Minibinder variants against the KEOPS subunit Pcc1

The target is Pcc1, a small subunit of the tRNA-modifying KEOPS complex. The binder is a 66-residue minibinder with two helices joined by a loop. All structures and effects described here come from computational prediction, not from measurement.

Target sequence, which may cover a single domain of the protein: MDQSAREVLLYGDDRMAVTSTNDSAATTTAVVTIRIPCGADGDLVTDAEERLSRVKDVNSVTIDKLHSIDPNLSATVITIEITLHWTATMTDEEISDRLAEVSGLESVQWAE

Starting binder sequence: PSPAARRRMRYLRRKRRRLRVSQRRAISSVRRYGTGGNPELSEAAVTKSFNVLLDEIERELAELAQ

The predicted pose of the binder on its target:
């Protein structure tokens, strides 16, 4: 038994797989860039929130921070830090598939 | 003015209206969520970034109206 244990010790496991409390919510935090067409109602962040909230299996969206607002003639591009609260635990592949459906989403940068 | 010019002017007036709305919405957004200390997200800086685009539209509208 055996040789595998030595590599774990040498590597140093600084990623503790700490399963904290049995939290019913699964969450993902990311910085996203989203294109908001001119003429939509409400504030720009609210429009982005609505687009993200339409994603399948999203229970709710929290807007954590506004990073930038970049207007152009066709749209306003905003960069926001968000937390997605999923209805169930999601794999990275499932999350990517869901986000691919968001209209206007131009980039995703995952929080570490 | 030509039919193309009239169509262009209607487009620009609609874009101007929508940009003014977007400017107000952007200001509302920075007031609500804060700047996080980023000077590019001050109300003045955001207003100015939209005003650059609005000024371009006003110039073209004035040219087409001649």
């Amino acid at each position: 038994m055996d040789q595998s244990a030595r590599e774990v010790l040498l590597y140093g496991d600084d990623r503790m797989a700490v399963t904290s409390t049995n939290d019913s919510a699964a969450t993902t935090t990311a910085v996203v860039t989203i294109r908001i067409p001119c003429g939509a109602d409400g504030d720009l962040v609210t429009d982005a929130e609505e687009r993200l909230s339409r994603v399948k299996d999203v229970n709710s969206v929290t807007i954590d921070k506004l990073h930038s607002i970049d207007p152009n003639l066709s749209a306003t591009v905003i960069t926001i830090e968000i937390t997605l609260h999923w209805t169930a635990t999601m794999t990275d592949e499932e999350i990517s598939d869901r986000l691919a459906e968001v209209s206007g989403l131009e980039s995703v940068q995952w929080a570490e | 003015p030509s039919p193309a010019a009239r169509r262009r002017m209607r487009y620009l007036r609609r874009k101007r209206r929508r940009l003014r709305v977007s400017q107000r919405r952007a200001i509302s957004s920075v007031r609500r969520y804060g700047t996080g200390g980023n000077p590019e997200l001050s109300e003045a800086a955001v207003t100015k970034s939209f005003n650059v685009l609005l000024d371009e539209i006003e110039r073209e509208l004035a040219e087409l109206a001649q």

The site on Pcc1 has two main parts. One runs from strand residue Ile36 through a loop containing Cys38, Gly39 and Asp43 into a helix bearing Leu44, Val45, Thr46, Asp47 and Glu49. The other follows the strand residues from Ile63 through Ile69 and Pro71 to Asn72, turns at Leu73 and Ser74, and includes Thr76. In the starting model, the binder's first helix reaches both parts, while its loop and second helix lie along the latter. Each round makes one edit to the working design, which is the best variant so far and is initially the starting sequence.

Round 1 changes arginine 10 to glutamate in the first helix, and the edit is predicted to be neutral. Neither side chain keeps up any contact with Pcc1, which probably explains why reversing the charge matters so little. Binder Ser22 picks up a hydrogen bond to the backbone of target Gly39 in this model, without a clear benefit. Arg10 stays.

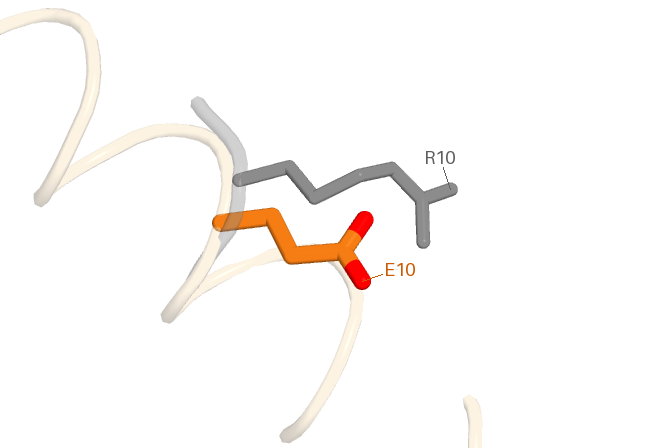
Arginine 10 to glutamate, with the old side chain in gray and the new one in orange; target residues, blue in close-ups, are too distant to appear here. Only one of the repeated predictions is pictured each time, with dashes for its possible hydrogen bonds; a bond that most other predictions lack is treated as absent in the text.

Round 2 takes serine 22 to isoleucine, also in the first helix, and computed binding goes down. The small, polar serine only grazes target Cys38, Leu44 and Thr76, whereas isoleucine rests against Cys38. Added hydrophobic contact is often useful, but a nonpolar side chain that branches close to its backbone may fit poorly beside this stretch of target loop. The edit is dropped.

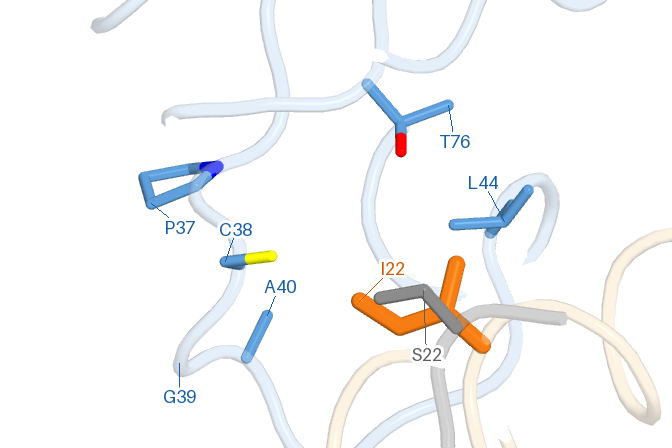
Serine 22 to isoleucine, near target Pro37 through Ala40, Leu44 and Thr76.

In round 3, arginine 18 to glutamate is expected to help. Arg18, on the first helix, lies against target Cys38 and Gly39, and glutamate keeps only the Cys38 contact. No new salt bridge appears, so the contacts do not explain the gain. One possibility is that this acidic target surface is already well served by other arginines, and that glutamate eases repulsion within a very basic binder helix. Glu18 enters the working design.

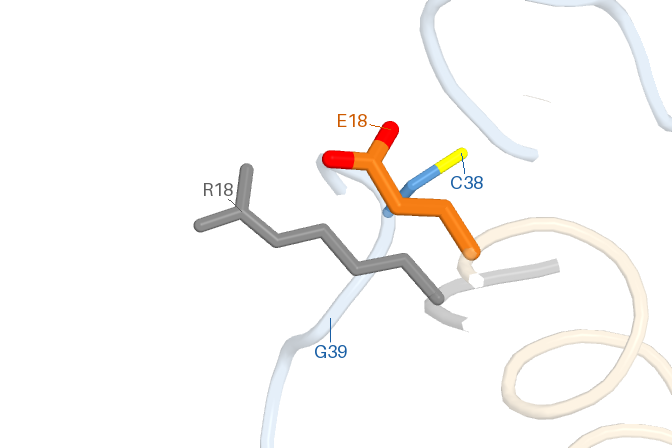
Arginine 18 to glutamate, beside target Cys38 and Gly39.

Round 4 changes serine 28 to alanine and leaves predicted binding unchanged. Ser28, on the first helix, makes only glancing contact with target Asp43, and alanine settles against that residue more fully. The serine hydroxyl appears to contribute little, so either small side chain serves. The working design keeps serine.

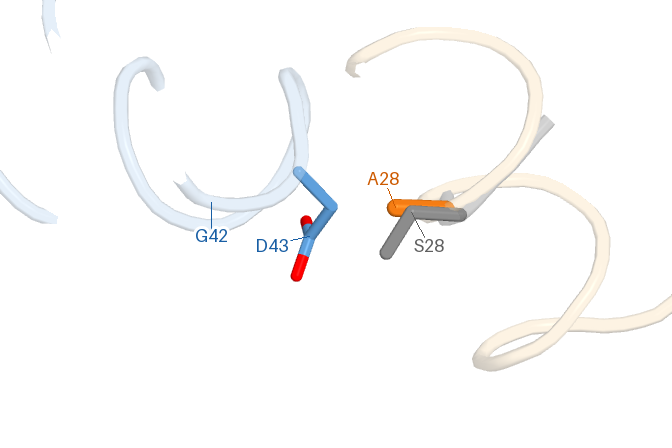
Serine 28 to alanine, with target Gly42 and Asp43.

Round 5, alanine 26 to leucine, is predicted to be strongly deleterious. The methyl group of Ala26 points from the first helix onto target Ile69. With leucine there, the binder can no longer be placed reliably on the target, so no new contacts can be described. The likely reason is that the helix passes so close to Pcc1 here that a larger side chain has no room, even though its chemistry matches the hydrophobic neighbor. Ala26 is retained.

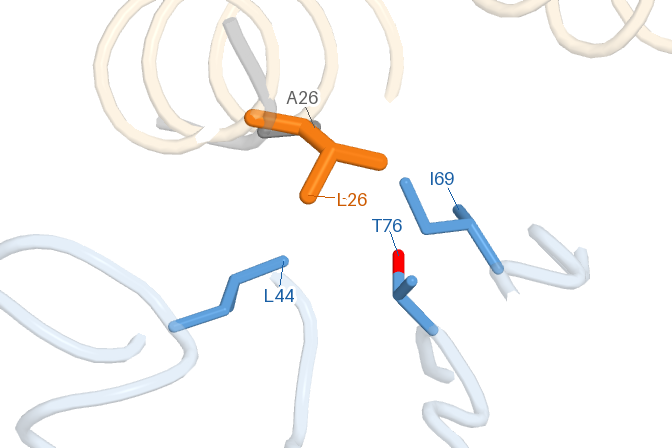
Alanine 26 to leucine, with target Leu44, Ile69 and Thr76.

Round 6 moves to the second helix with lysine 48 to alanine, which makes no appreciable difference to computed binding. Neither residue has a lasting contact with the target. Elsewhere, binder Lys15 stops leaning on target Leu73, apparently at little cost. Position 48 seems to lie outside the interface, and it remains lysine.

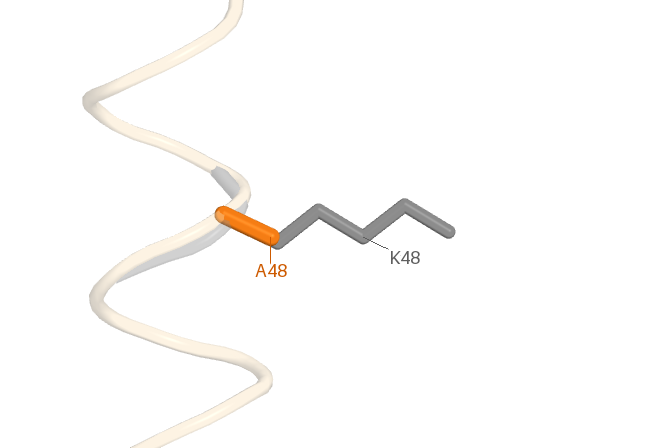
Lysine 48 to alanine, with no target residue near enough to be shown.

Round 7 changes leucine 53 to alanine, and predicted binding is sharply reduced. In the working design, Leu53 extends from the second helix to target Pro71 and Asn72, and alanine is too short to hold either contact. Binder Leu41, in the loop, also loses touch with target Ile69. This suggests that bulk at position 53 both covers the local surface and helps seat the binder along the strand. Leucine stays.

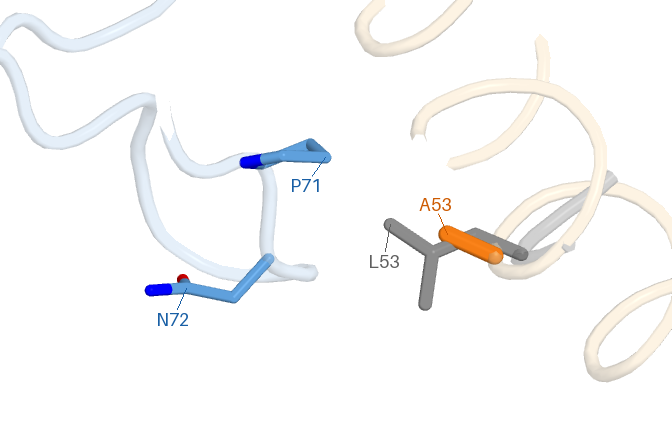
Leucine 53 to alanine, opposite target Pro71 and Asn72.

In round 8, tyrosine 33 to methionine is computed to be favorable. Tyr33 sits at the end of the first helix against target Val45 and Ile63. Methionine preserves those contacts and also reaches target Lys65 and Leu66, perhaps because its flexible, nonpolar chain can follow a surface that a rigid ring cannot. The neighboring binder residue, Arg32, gains a salt bridge with target Glu49, which may be part of the benefit. Met33 is carried forward with Glu18.

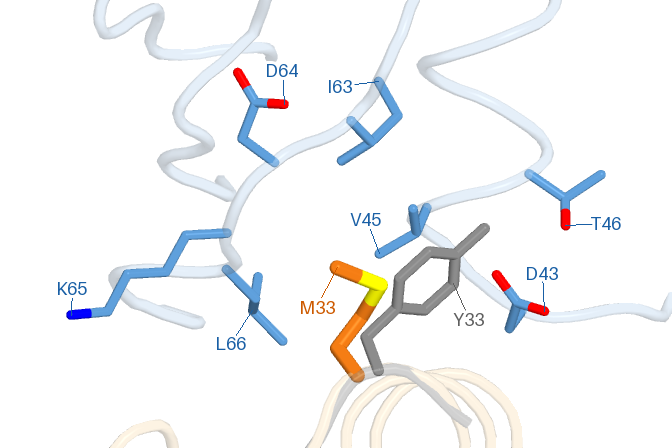
Tyrosine 33 to methionine, among target residues including Val45, Ile63, Lys65 and Leu66.

Round 9 takes valine 21 to leucine in the first helix, and computed binding holds level. Valine touches target Cys38, while leucine, although longer, finds no consistent partner. Binder Arg32 meanwhile comes to rest on target Val45. Either the Val21 contact is worth little or the two changes offset each other. The working design keeps valine.

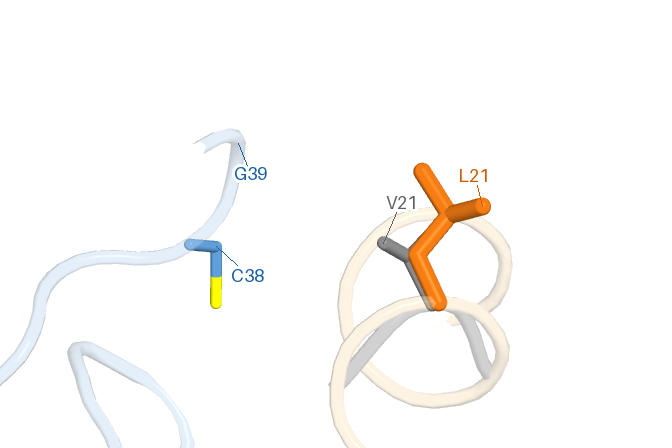
Valine 21 to leucine, near target Cys38 and Gly39.

Round 10 changes phenylalanine 50 to leucine, an edit expected to hurt considerably. Both side chains reach from the second helix to target Pro71, but with leucine the adjacent binder Ser49 loses its own contact with that proline. A new contact between binder Arg32 and target Val45 does not compensate. Aromatic rings often stack well on proline, and the broad face of phenylalanine may support the helix in a way leucine cannot, although the modest contact changes only partly explain so large a loss. Phe50 stays.

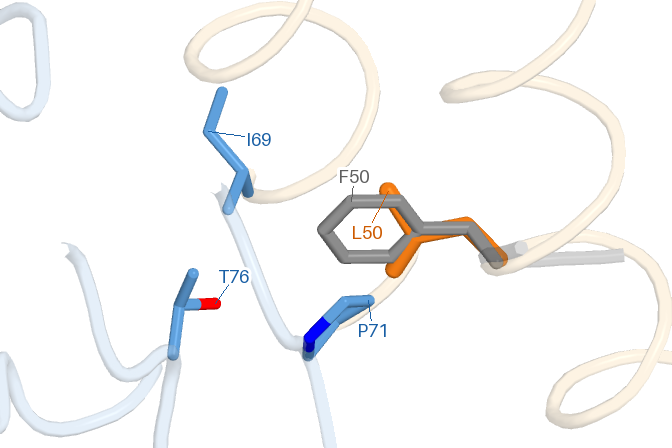
Phenylalanine 50 to leucine, with target Ile69, Pro71 and Thr76.

Round 11, serine 28 to proline, is computed to be unfavorable. Ser28 by now lies against target Asp43, as does proline, and the losses appear about a helical turn away. Binder Arg25 gives up its hydrogen bond to the backbone of target Gly42, its contact with Leu44 and its salt bridge with Asp47. Binder Ser29 gains packing and a backbone hydrogen bond with target Val45, which is not enough to offset this. Proline lacks the amide hydrogen that a helix relies on, so it plausibly distorts the first helix and displaces Arg25. The edit is not kept.

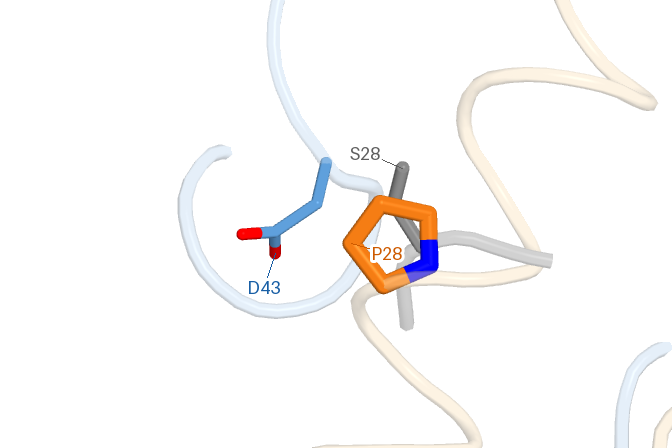
Serine 28 to proline, next to target Asp43.

Round 12 changes leucine 41 to serine in the binder's loop, and predicted binding is reduced. Leu41 spreads across target Leu66, His67, Ser68 and Ile69. Serine touches only Leu66 and forms a hydrogen bond to its backbone. That bond seems a poor exchange for the broad coverage of the strand that a hydrophobic side chain provides. Leu41 remains in place.

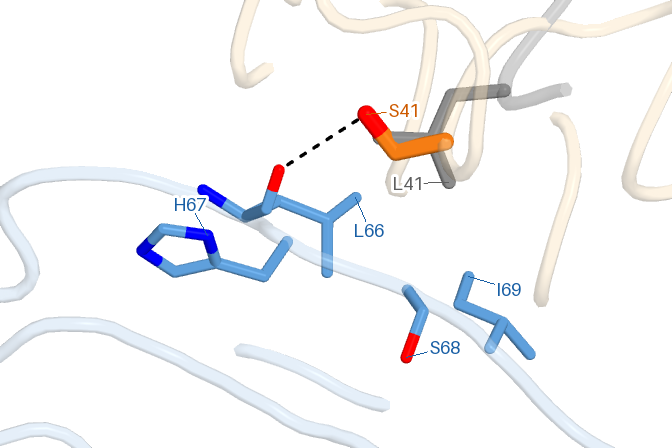
Leucine 41 to serine, along target Leu66, His67, Ser68 and Ile69.

In round 13, serine 22 to glutamine is predicted to be beneficial. Serine is only just within reach of target Cys38 and Thr76. Glutamine lies along Cys38 and forms hydrogen bonds with Thr76 and the backbone of target Ile36, while binder Arg32 gains contact with target Val45. Isoleucine also reaches Cys38 in round 2 but lowers computed binding, so the advantage probably comes from a slender side chain that delivers an amide to polar partners. Gln22 joins Glu18 and Met33 in the working design.

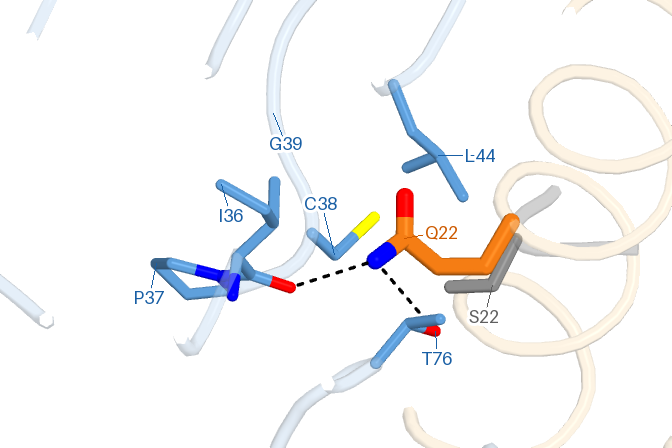
Serine 22 to glutamine, with target Ile36 through Gly39, Leu44 and Thr76.

Round 14 takes glutamine 22 to isoleucine, and computed binding goes down steeply. Isoleucine touches target Cys38 and Thr76, but its side chain cannot make glutamine's hydrogen bonds to Ile36 and Thr76. The contact between binder Arg32 and target Val45 also disappears. The penalty is larger than in round 2, presumably because isoleucine now replaces a residue with more to lose. Gln22 is retained.

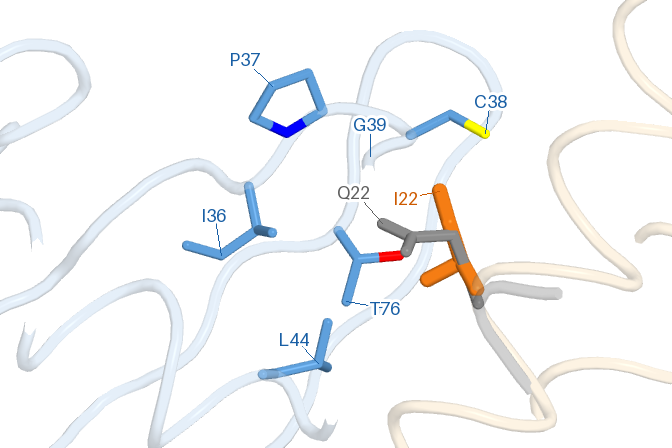
Glutamine 22 to isoleucine, among target residues including Ile36, Cys38 and Thr76.

Round 15 changes leucine 53 to phenylalanine and is expected neither to help nor to hurt. The ring keeps leucine's contacts with target Pro71 and Asn72 and extends to Leu73. Taken with the alanine variant in round 7, this suggests that the position needs a large hydrophobic side chain and that leucine is already large enough. The working design keeps Leu53.

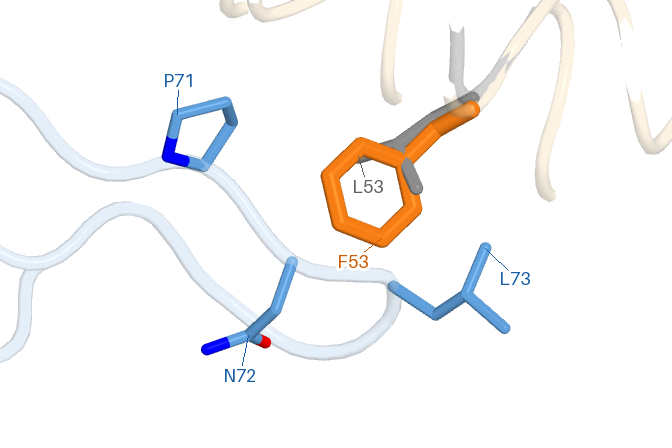
Leucine 53 to phenylalanine, facing target Pro71, Asn72 and Leu73.

Round 16 repeats valine 21 to leucine, now with Gln22 next door, and predicted binding is again unchanged. The contact with target Cys38 is lost as before, this time with no gain elsewhere. That supports the reading that Val21 contributes little to the interface. Valine stays.

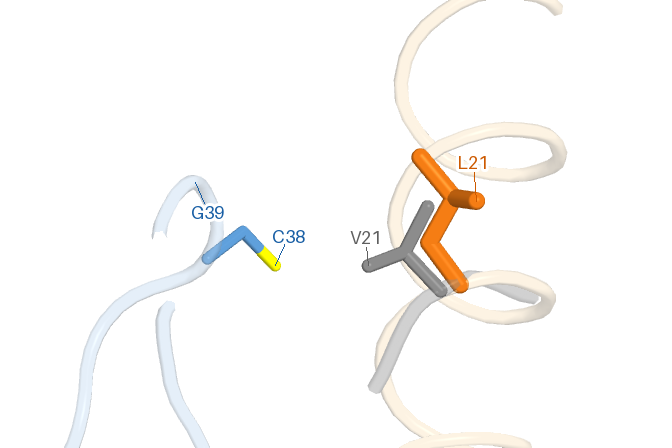
Valine 21 to leucine, shown with target Cys38 and Gly39.

In round 17, lysine 15 to aspartate is predicted to be neutral. Lys15, on the first helix, rests on target Leu73 and donates a hydrogen bond to its backbone, and the shorter, acidic aspartate does neither. A hydrogen bond from a flexible side chain at the rim of an interface may be worth little, since water can satisfy the same groups. Lys15 is left as it is.

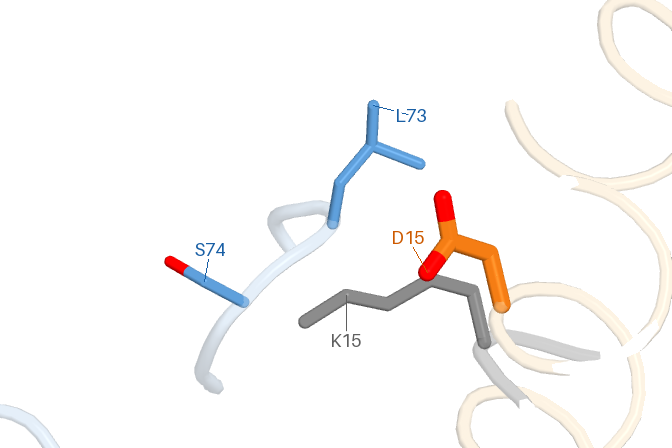
Lysine 15 to aspartate, near target Leu73 and Ser74.

Round 18 changes serine 49 to leucine in the second helix, and computed binding stays about the same. Both residues contact target Pro71, and in the leucine variant binder Val46 also meets target Ile69. The extra hydrophobic surface may be redundant, because binder Phe50 and Leu53 already cover the proline. The edit is not carried forward.

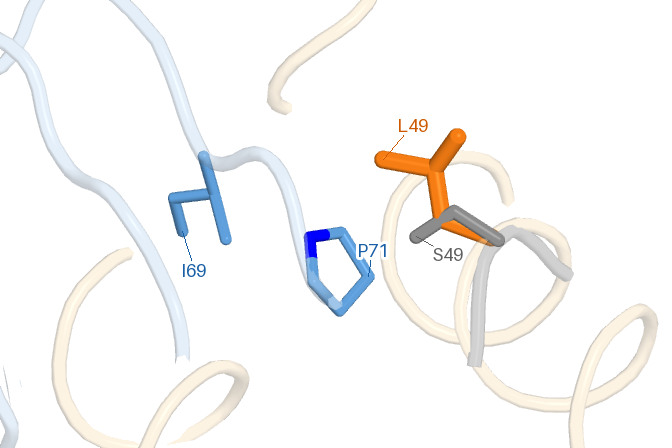
Serine 49 to leucine, with target Ile69 and Pro71.

The best design overall is the working design from round 13. It combines arginine 18 to glutamate, serine 22 to glutamine and tyrosine 33 to methionine. Its predicted binding is greatly improved over the start, and its interface is modelled with confidence.

Final binder sequence: PSPAARRRMRYLRRKRRELRVQQRRAISSVRRMGTGGNPELSEAAVTKSFNVLLDEIERELAELAQ

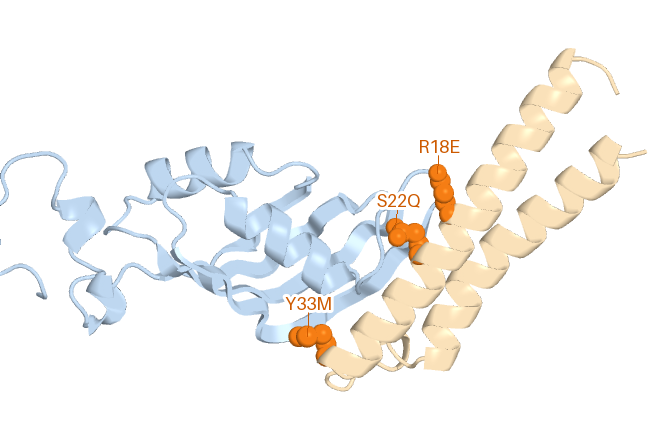
The whole final complex, with Pcc1 in pale blue, the binder in pale orange and the side chains that differ from the start as orange spheres.

The predictions favor a binder that lays hydrophobic side chains along the Pcc1 strand from Ile63 to Asn72. On the binder, this means a flexible methionine at position 33, leucine at 41, an aromatic ring at 50 and a large residue such as leucine or phenylalanine at 53. Position 26, which faces target Ile69, appears to need a side chain as small as alanine.

Toward the target's loop and helix, the predictions favor well-placed polar groups. Binder position 22 does best with glutamine, which can hydrogen bond to target Ile36 and Thr76, and position 18 does better with glutamate than with arginine. In the final model, binder Arg25 pairs with target Asp47 and binder Arg32 with target Asp43 and Glu49, although neither arginine is tested by an edit of its own.

Binder positions 10, 15, 21, 48 and 49 tolerate the substitutions tried, as position 28 tolerates alanine, but none of these brings a predicted gain. The changes to avoid, according to the predictions, are added bulk at 26, isoleucine at 22, proline within the first helix at 28, and smaller side chains at 41, 50 or 53.